# Mutating a minibinder against an acyl-CoA thioesterase

A methionine sits on a strand of the target, an acyl-CoA thioesterase from Alphaproteobacteria, just past a loop rich in charged residues. Its side chain lies among alanines and valines, forming a nonpolar patch with a polar rim.

Target sequence: MTSFTYRRPVFVSWGDCDPAGIVFNPRFFHMFDTNTWAMIAEVLGVAVPQINATYGLLGIALVDVKANFMKPAKFGDTIEIASRVKEFRRSSFVVEHKVTINGELAIEGEETRVWAMPRADDPDKMRAGEIPAEVIAKFS

Starting binder, 81 residues: SDDFFDNYEFEKVKAVVKHKGKEYELEVWGRYYADDPDKDLLLVPDEAYFEDDDGNLIRINSKKKFKLKGRTVKVTEDDLN

The methionine is target M126, and the binder's first strand runs alongside it. All structures and changes in binding described here come from computation, and none has been measured. Each mutant is compared with the working design, the best binder up to that point. Mutations are always in the binder.

## F10->Y/E11->Q

F10->Y/E11->Q gives a large predicted loss in binding. On the binder's first strand, F10 lies against target A61, V63, V114, A116 and M126, while E11 rests on target K125. The mutant cannot be placed reliably. A hydroxyl may be unwelcome in the nonpolar patch, but the two mutations are not tested separately.

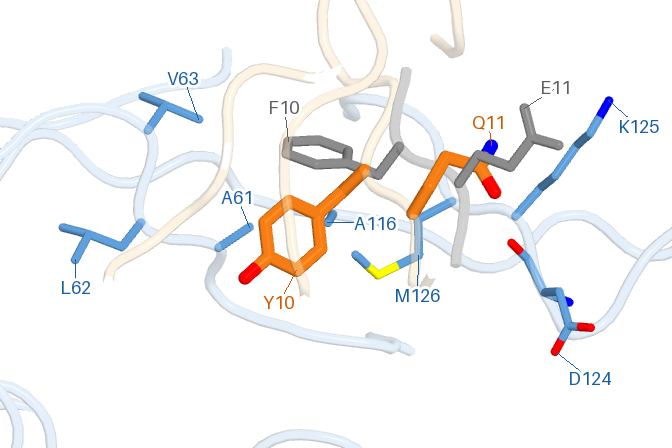
F10->Y/E11->Q overlaid on the working design's pose, with old side chains gray, new ones orange and target residues, including V63, K125 and M126, blue. In every panel, a dashed line is a polar contact in that particular model; some don't hold up in repeat predictions, and the text doesn't count them.

## F5->Y

With F5->Y, predicted binding is essentially unchanged. Either ring at this loop position contacts target V63, S92, T112 and V114, so the hydroxyl seems to be accommodated without adding much. The working design keeps F5.

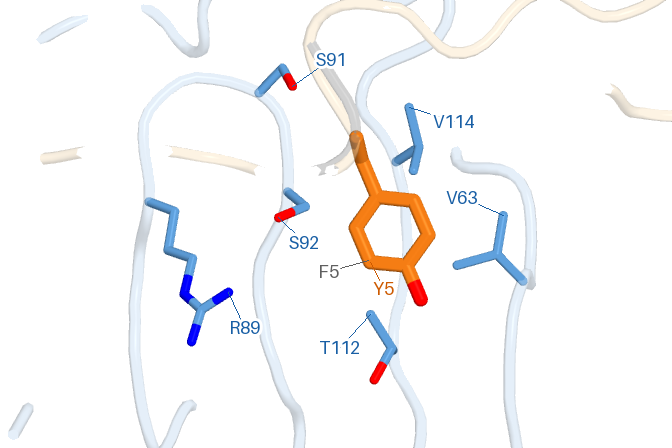
F5->Y beside target V63, S92, T112 and V114.

## F5->S/P45->S

A large predicted loss follows F5->S/P45->S. One binder loop gives up its ring against target V63 and V114, and another its proline against target L62 and V63. No dependable bound structure emerges. Serine is probably too small and polar for one or both places.

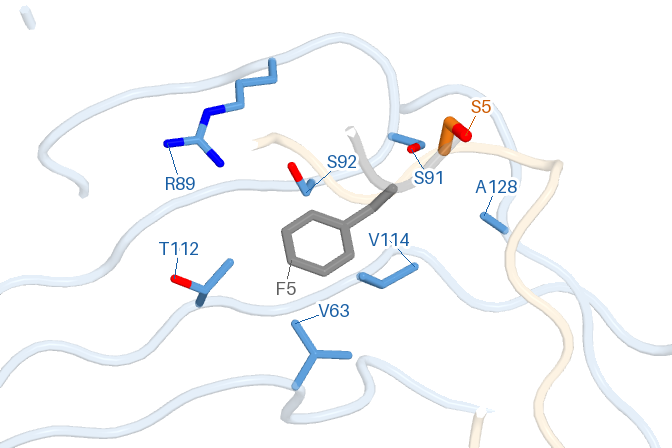
F5->S superimposed on the working design's pose, near target V63, S92, T112 and V114.

## K12->H/K63->N

K12->H/K63->N brings a large predicted loss. Binder K12, on the first strand, forms a salt bridge with target D124, and binder K63, in a loop, forms one with target D64. The mutant's placement is uncertain, but asparagine and a mostly neutral histidine are unlikely to replace those charge pairs.

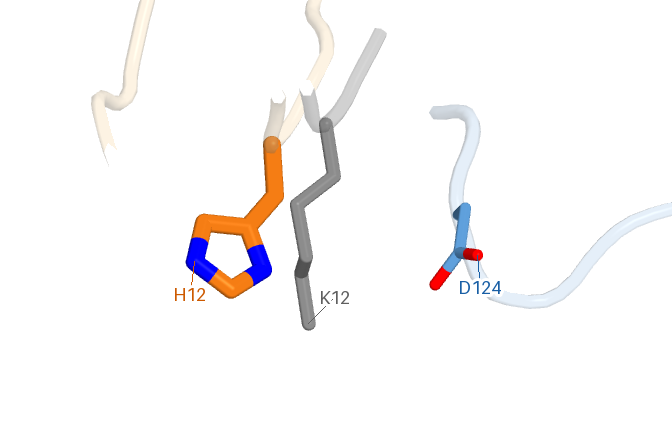
K12->H laid onto the working design's pose, next to target D124.

## F4->P

F4->P yields a predicted gain. The loop phenylalanine has no consistent contact with the target, and proline only grazes target R89, so contacts hardly explain the result. Proline may steady the backbone beside binder D3, which hydrogen-bonds to target R90, S91 and S92. P4 joins the working design.

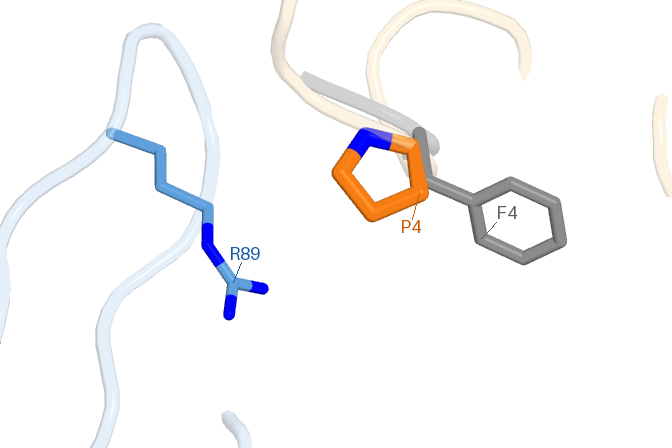
F4->P with target R89.

## E9->I/E11->D

For E9->I/E11->D, the result is a predicted loss. On the first strand, position 9 trades a salt bridge with target R119 for packing against target K125, and D11 adds a bridge to that lysine. Binder Y8 loses its backbone hydrogen bond to target A128, while binder K12 and R71 lose bridges to target D124 and D122, respectively. One new charge pair apparently cannot make up for all this.

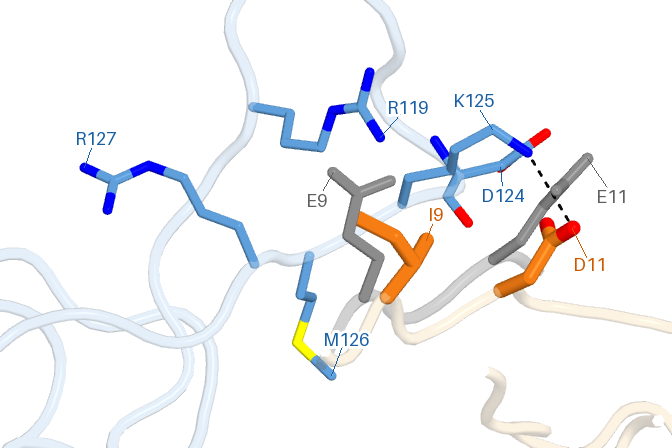
E9->I/E11->D alongside target R119, D124 and K125.

## F5->Y/R71->K

F5->Y/R71->K leaves predicted binding about level. Y5 keeps the phenylalanine's contacts. Binder R71, in a loop, bridges to target D122 and D124, whereas K71 makes no lasting contact. Those bridges may be worth little, perhaps because the arginine also sits near the positive target K125. Neither mutation is kept.

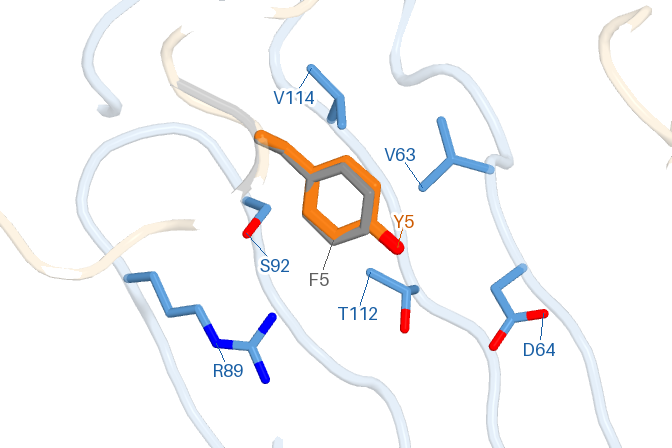
F5->Y near target V63, S92, T112 and V114.

## F5->Y/V44->L

A predicted gain comes with F5->Y/V44->L. Y5 again has the same partners as F5. At loop position 44, valine brushes only target L62, while the longer leucine lightly reaches target A61 and V63 too. Since F5->Y alone makes little difference earlier, leucine is the likelier cause. Both mutations are carried forward.

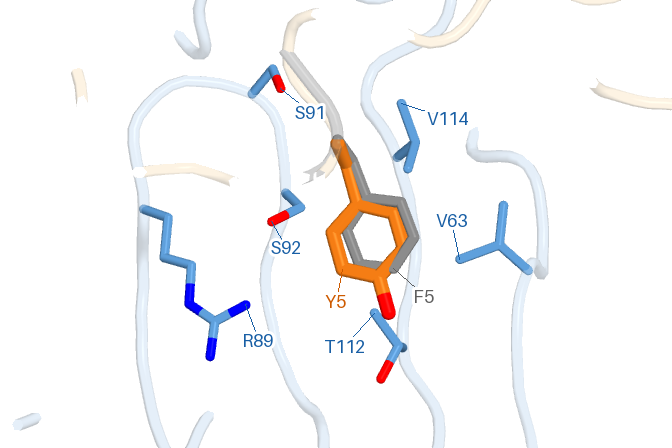
F5->Y among target V63, S91, S92, T112 and V114.

## P45->I/R59->I

P45->I/R59->I produces a predicted loss. I45 retains the proline's contacts with target L62, V63 and V65 and adds target D64, but binder K63 loses its salt bridge to that aspartate. On the fourth strand, position 59 gives up a faint contact with target P26. The loop may need proline's rigidity, though either mutation could be responsible.

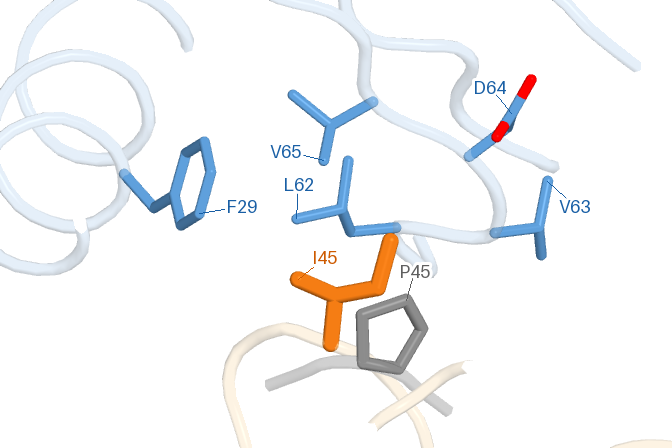
P45->I beside target L62, V63, D64 and V65.

## R31->Y/L44->F

R31->Y/L44->F results in a predicted gain. On the second strand, Y31 preserves the arginine's packing on target V63 and its hydrogen bond to that residue's backbone. F44 sits firmly against target A61, V63 and M126, where leucine makes only glancing contacts. Binder F10 loses touch with V63, while binder E9 gains a salt bridge to target K125 and binder K63 a hydrogen bond to the target V65 backbone. Fuller coverage of the nonpolar patch is a plausible reason, although neither mutation is isolated. Both enter the working design.

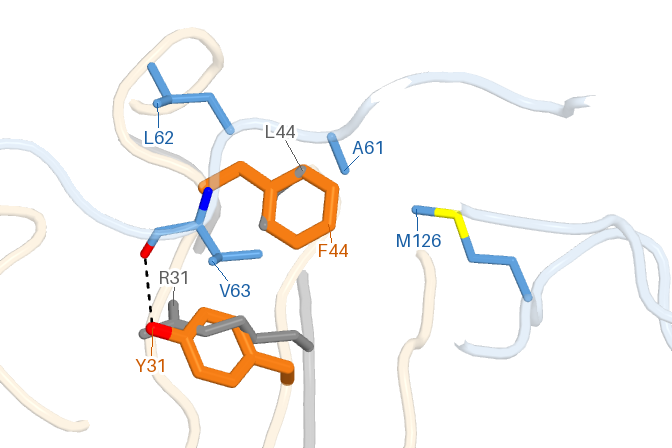
R31->Y/L44->F with target A61, L62, V63 and M126.

## F10->W/R71->M

The predicted loss from F10->W/R71->M is large. W10 contacts target V63, V114 and M126 but lacks the phenylalanine's backbone hydrogen bond to M126. M71 makes no stable contact, and binder E9 and K12 lose bridges to target K125 and D124. Since the R71 bridges appear dispensable earlier, the suspicion falls on the bulky indole disturbing the strand pairing.

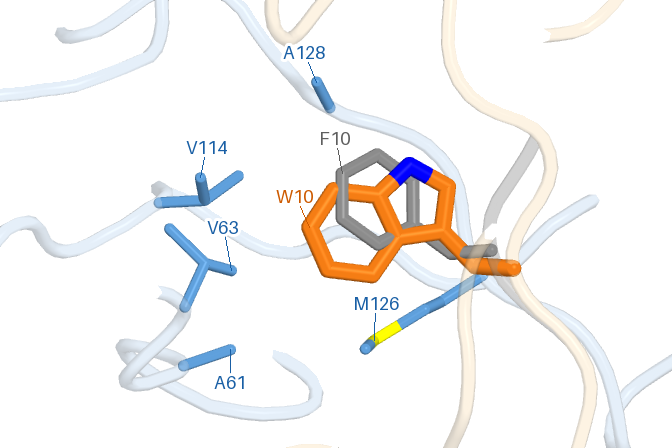
F10->W among target A61, V63, V114 and M126.

## Y5->Q/K63->V

Y5->Q/K63->V leads to a large predicted loss. Q5 touches target S92 and V114 but no longer covers V63 or T112. Valine at binder position 63 loses both the salt bridge to target D64 and the hydrogen bond to target V65. Lost ring packing and lost polar contacts may both contribute.

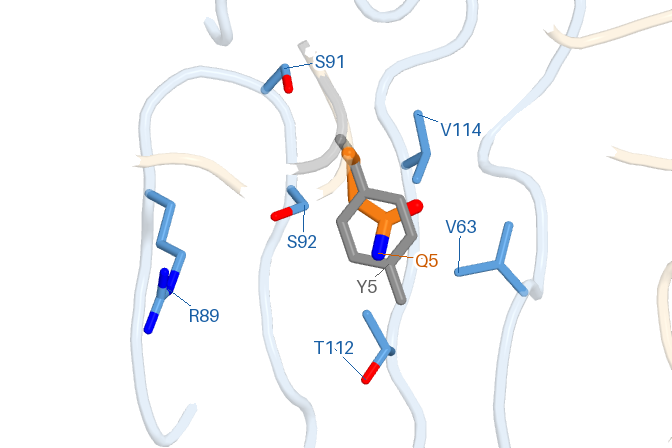
Y5->Q near target V63, S92, T112 and V114.

## P4->W/Y31->W

With P4->W/Y31->W comes a large predicted loss. W31 keeps the tyrosine's contacts with target V63, and W4 finds no regular partner. Binder D3 loses its hydrogen bonds to target R90 and S91, whose backbones now bond to binder D6. This suggests that the loop rearranges without proline, though extra bulk at position 31 may also cost something.

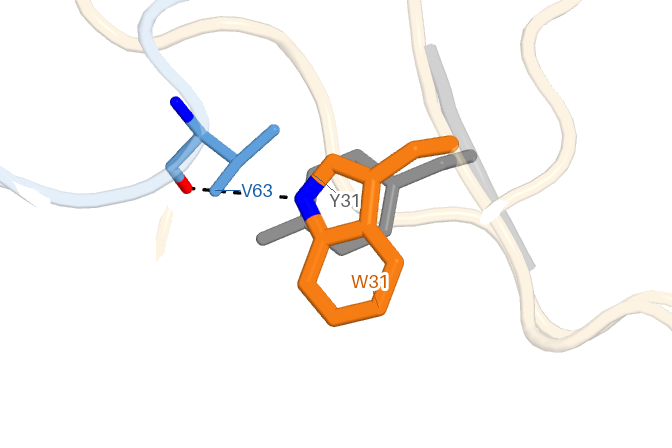
Y31->W next to target V63.

## E9->Q/R71->D

E9->Q/R71->D shows a predicted loss. Q9 keeps only a hydrogen bond to target R119, in place of salt bridges to R119 and K125. D71 has no persistent contact, and its charge is ill suited to target D122 and D124. Poorer charge matching along this target loop is the likely explanation.

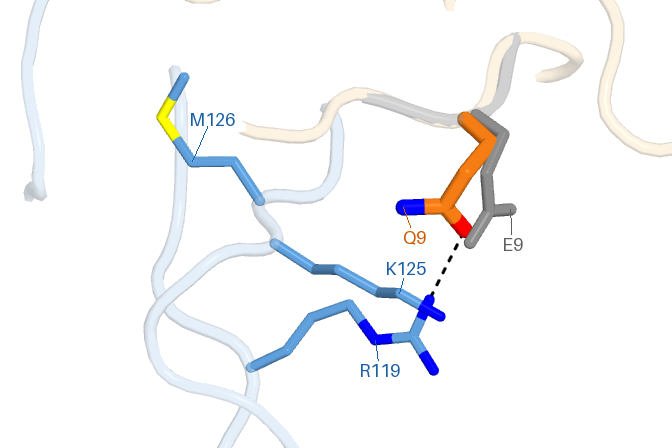
E9->Q with target R119, K125 and M126.

## F10->Q

F10->Q alone causes a large predicted loss. In the working design, F10 lies against target V114 and M126 and pairs with the M126 backbone. With glutamine, no reliable complex is modelled. A flexible, polar amide presumably makes a poor substitute for a ring on this nonpolar surface.

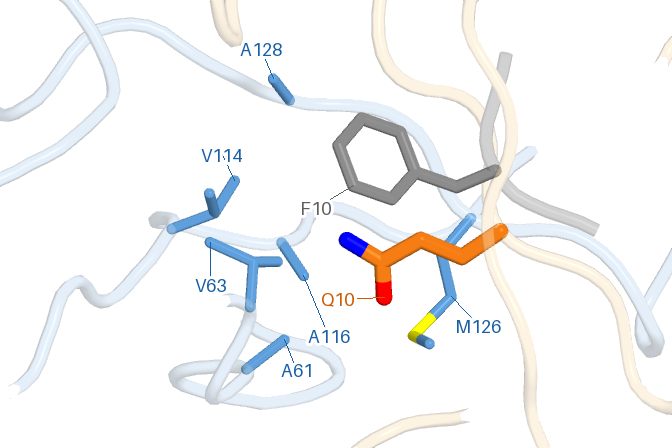
F10->Q overlaid on the working design's pose, among target A61, V63, V114 and M126.

## F44->S/R71->K

F44->S/R71->K gives a large predicted loss. S44 hydrogen-bonds to the backbone of target L62 but abandons the packing on A61, V63 and M126, while K71 just skims target D124. Binder F10 regains contact with target A61 and V63, evidently without compensating. Because R71->K is tolerated earlier, the missing ring is the more probable cause.

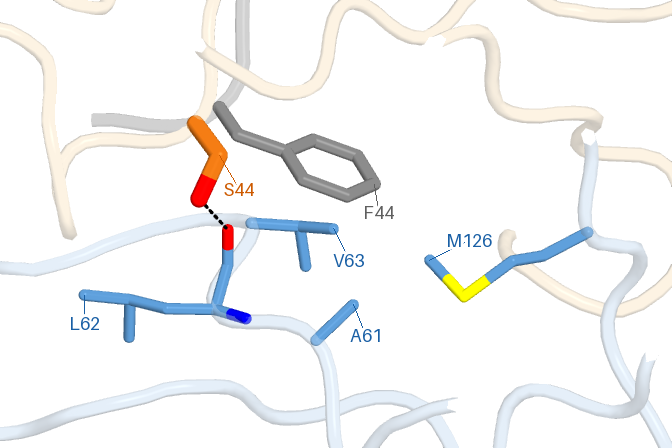
F44->S beside target A61, L62, V63 and M126.

## What the target wants from a binder

The best design carries F4->P/F5->Y/R31->Y/V44->F, for a large predicted gain over the start, and its interface is modelled with confidence.

Final sequence: SDDPYDNYEFEKVKAVVKHKGKEYELEVWGYYYADDPDKDLLLFPDEAYFEDDDGNLIRINSKKKFKLKGRTVKVTEDDLN

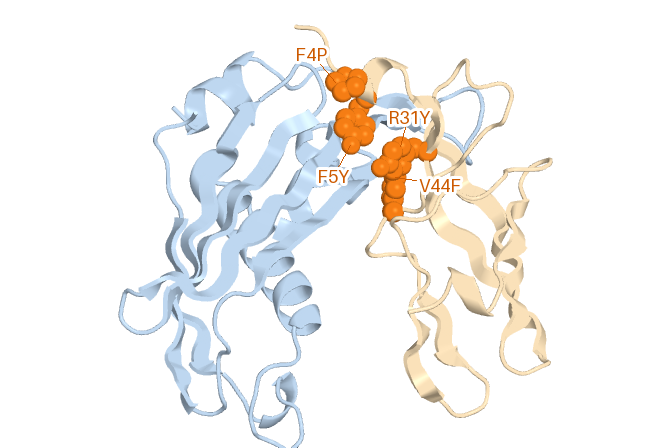
The whole final complex, with the target pale blue, the binder pale orange and side chains that differ from the start as orange spheres.

The predictions favor aromatic rings over the patch formed by target A61, V63, V114 and M126. The clearest case is binder F10, on a strand that pairs with the target's backbone. Glutamine there is heavily disfavored, as are the double mutants containing tyrosine or tryptophan. Position 44 appears to suit a large nonpolar side chain, with phenylalanine in the best design, and position 5 accepts phenylalanine or tyrosine. Binder Y31 both covers target V63 and hydrogen-bonds to its backbone.

Around this core, the predictions favor proline at binder position 4 and, less certainly, at 45. They also favor matched charges: binder E9 with target R119 and K125, binder K12 with target D124, and binder K63 with target D64. That evidence comes from paired mutations, and the bridges of binder R71 seem to matter less. The changes to avoid are polar replacements for the rings at 5, 10 and 44, added bulk that disturbs the strand pairing, and removal of the matched charges at 9, 12 and 63.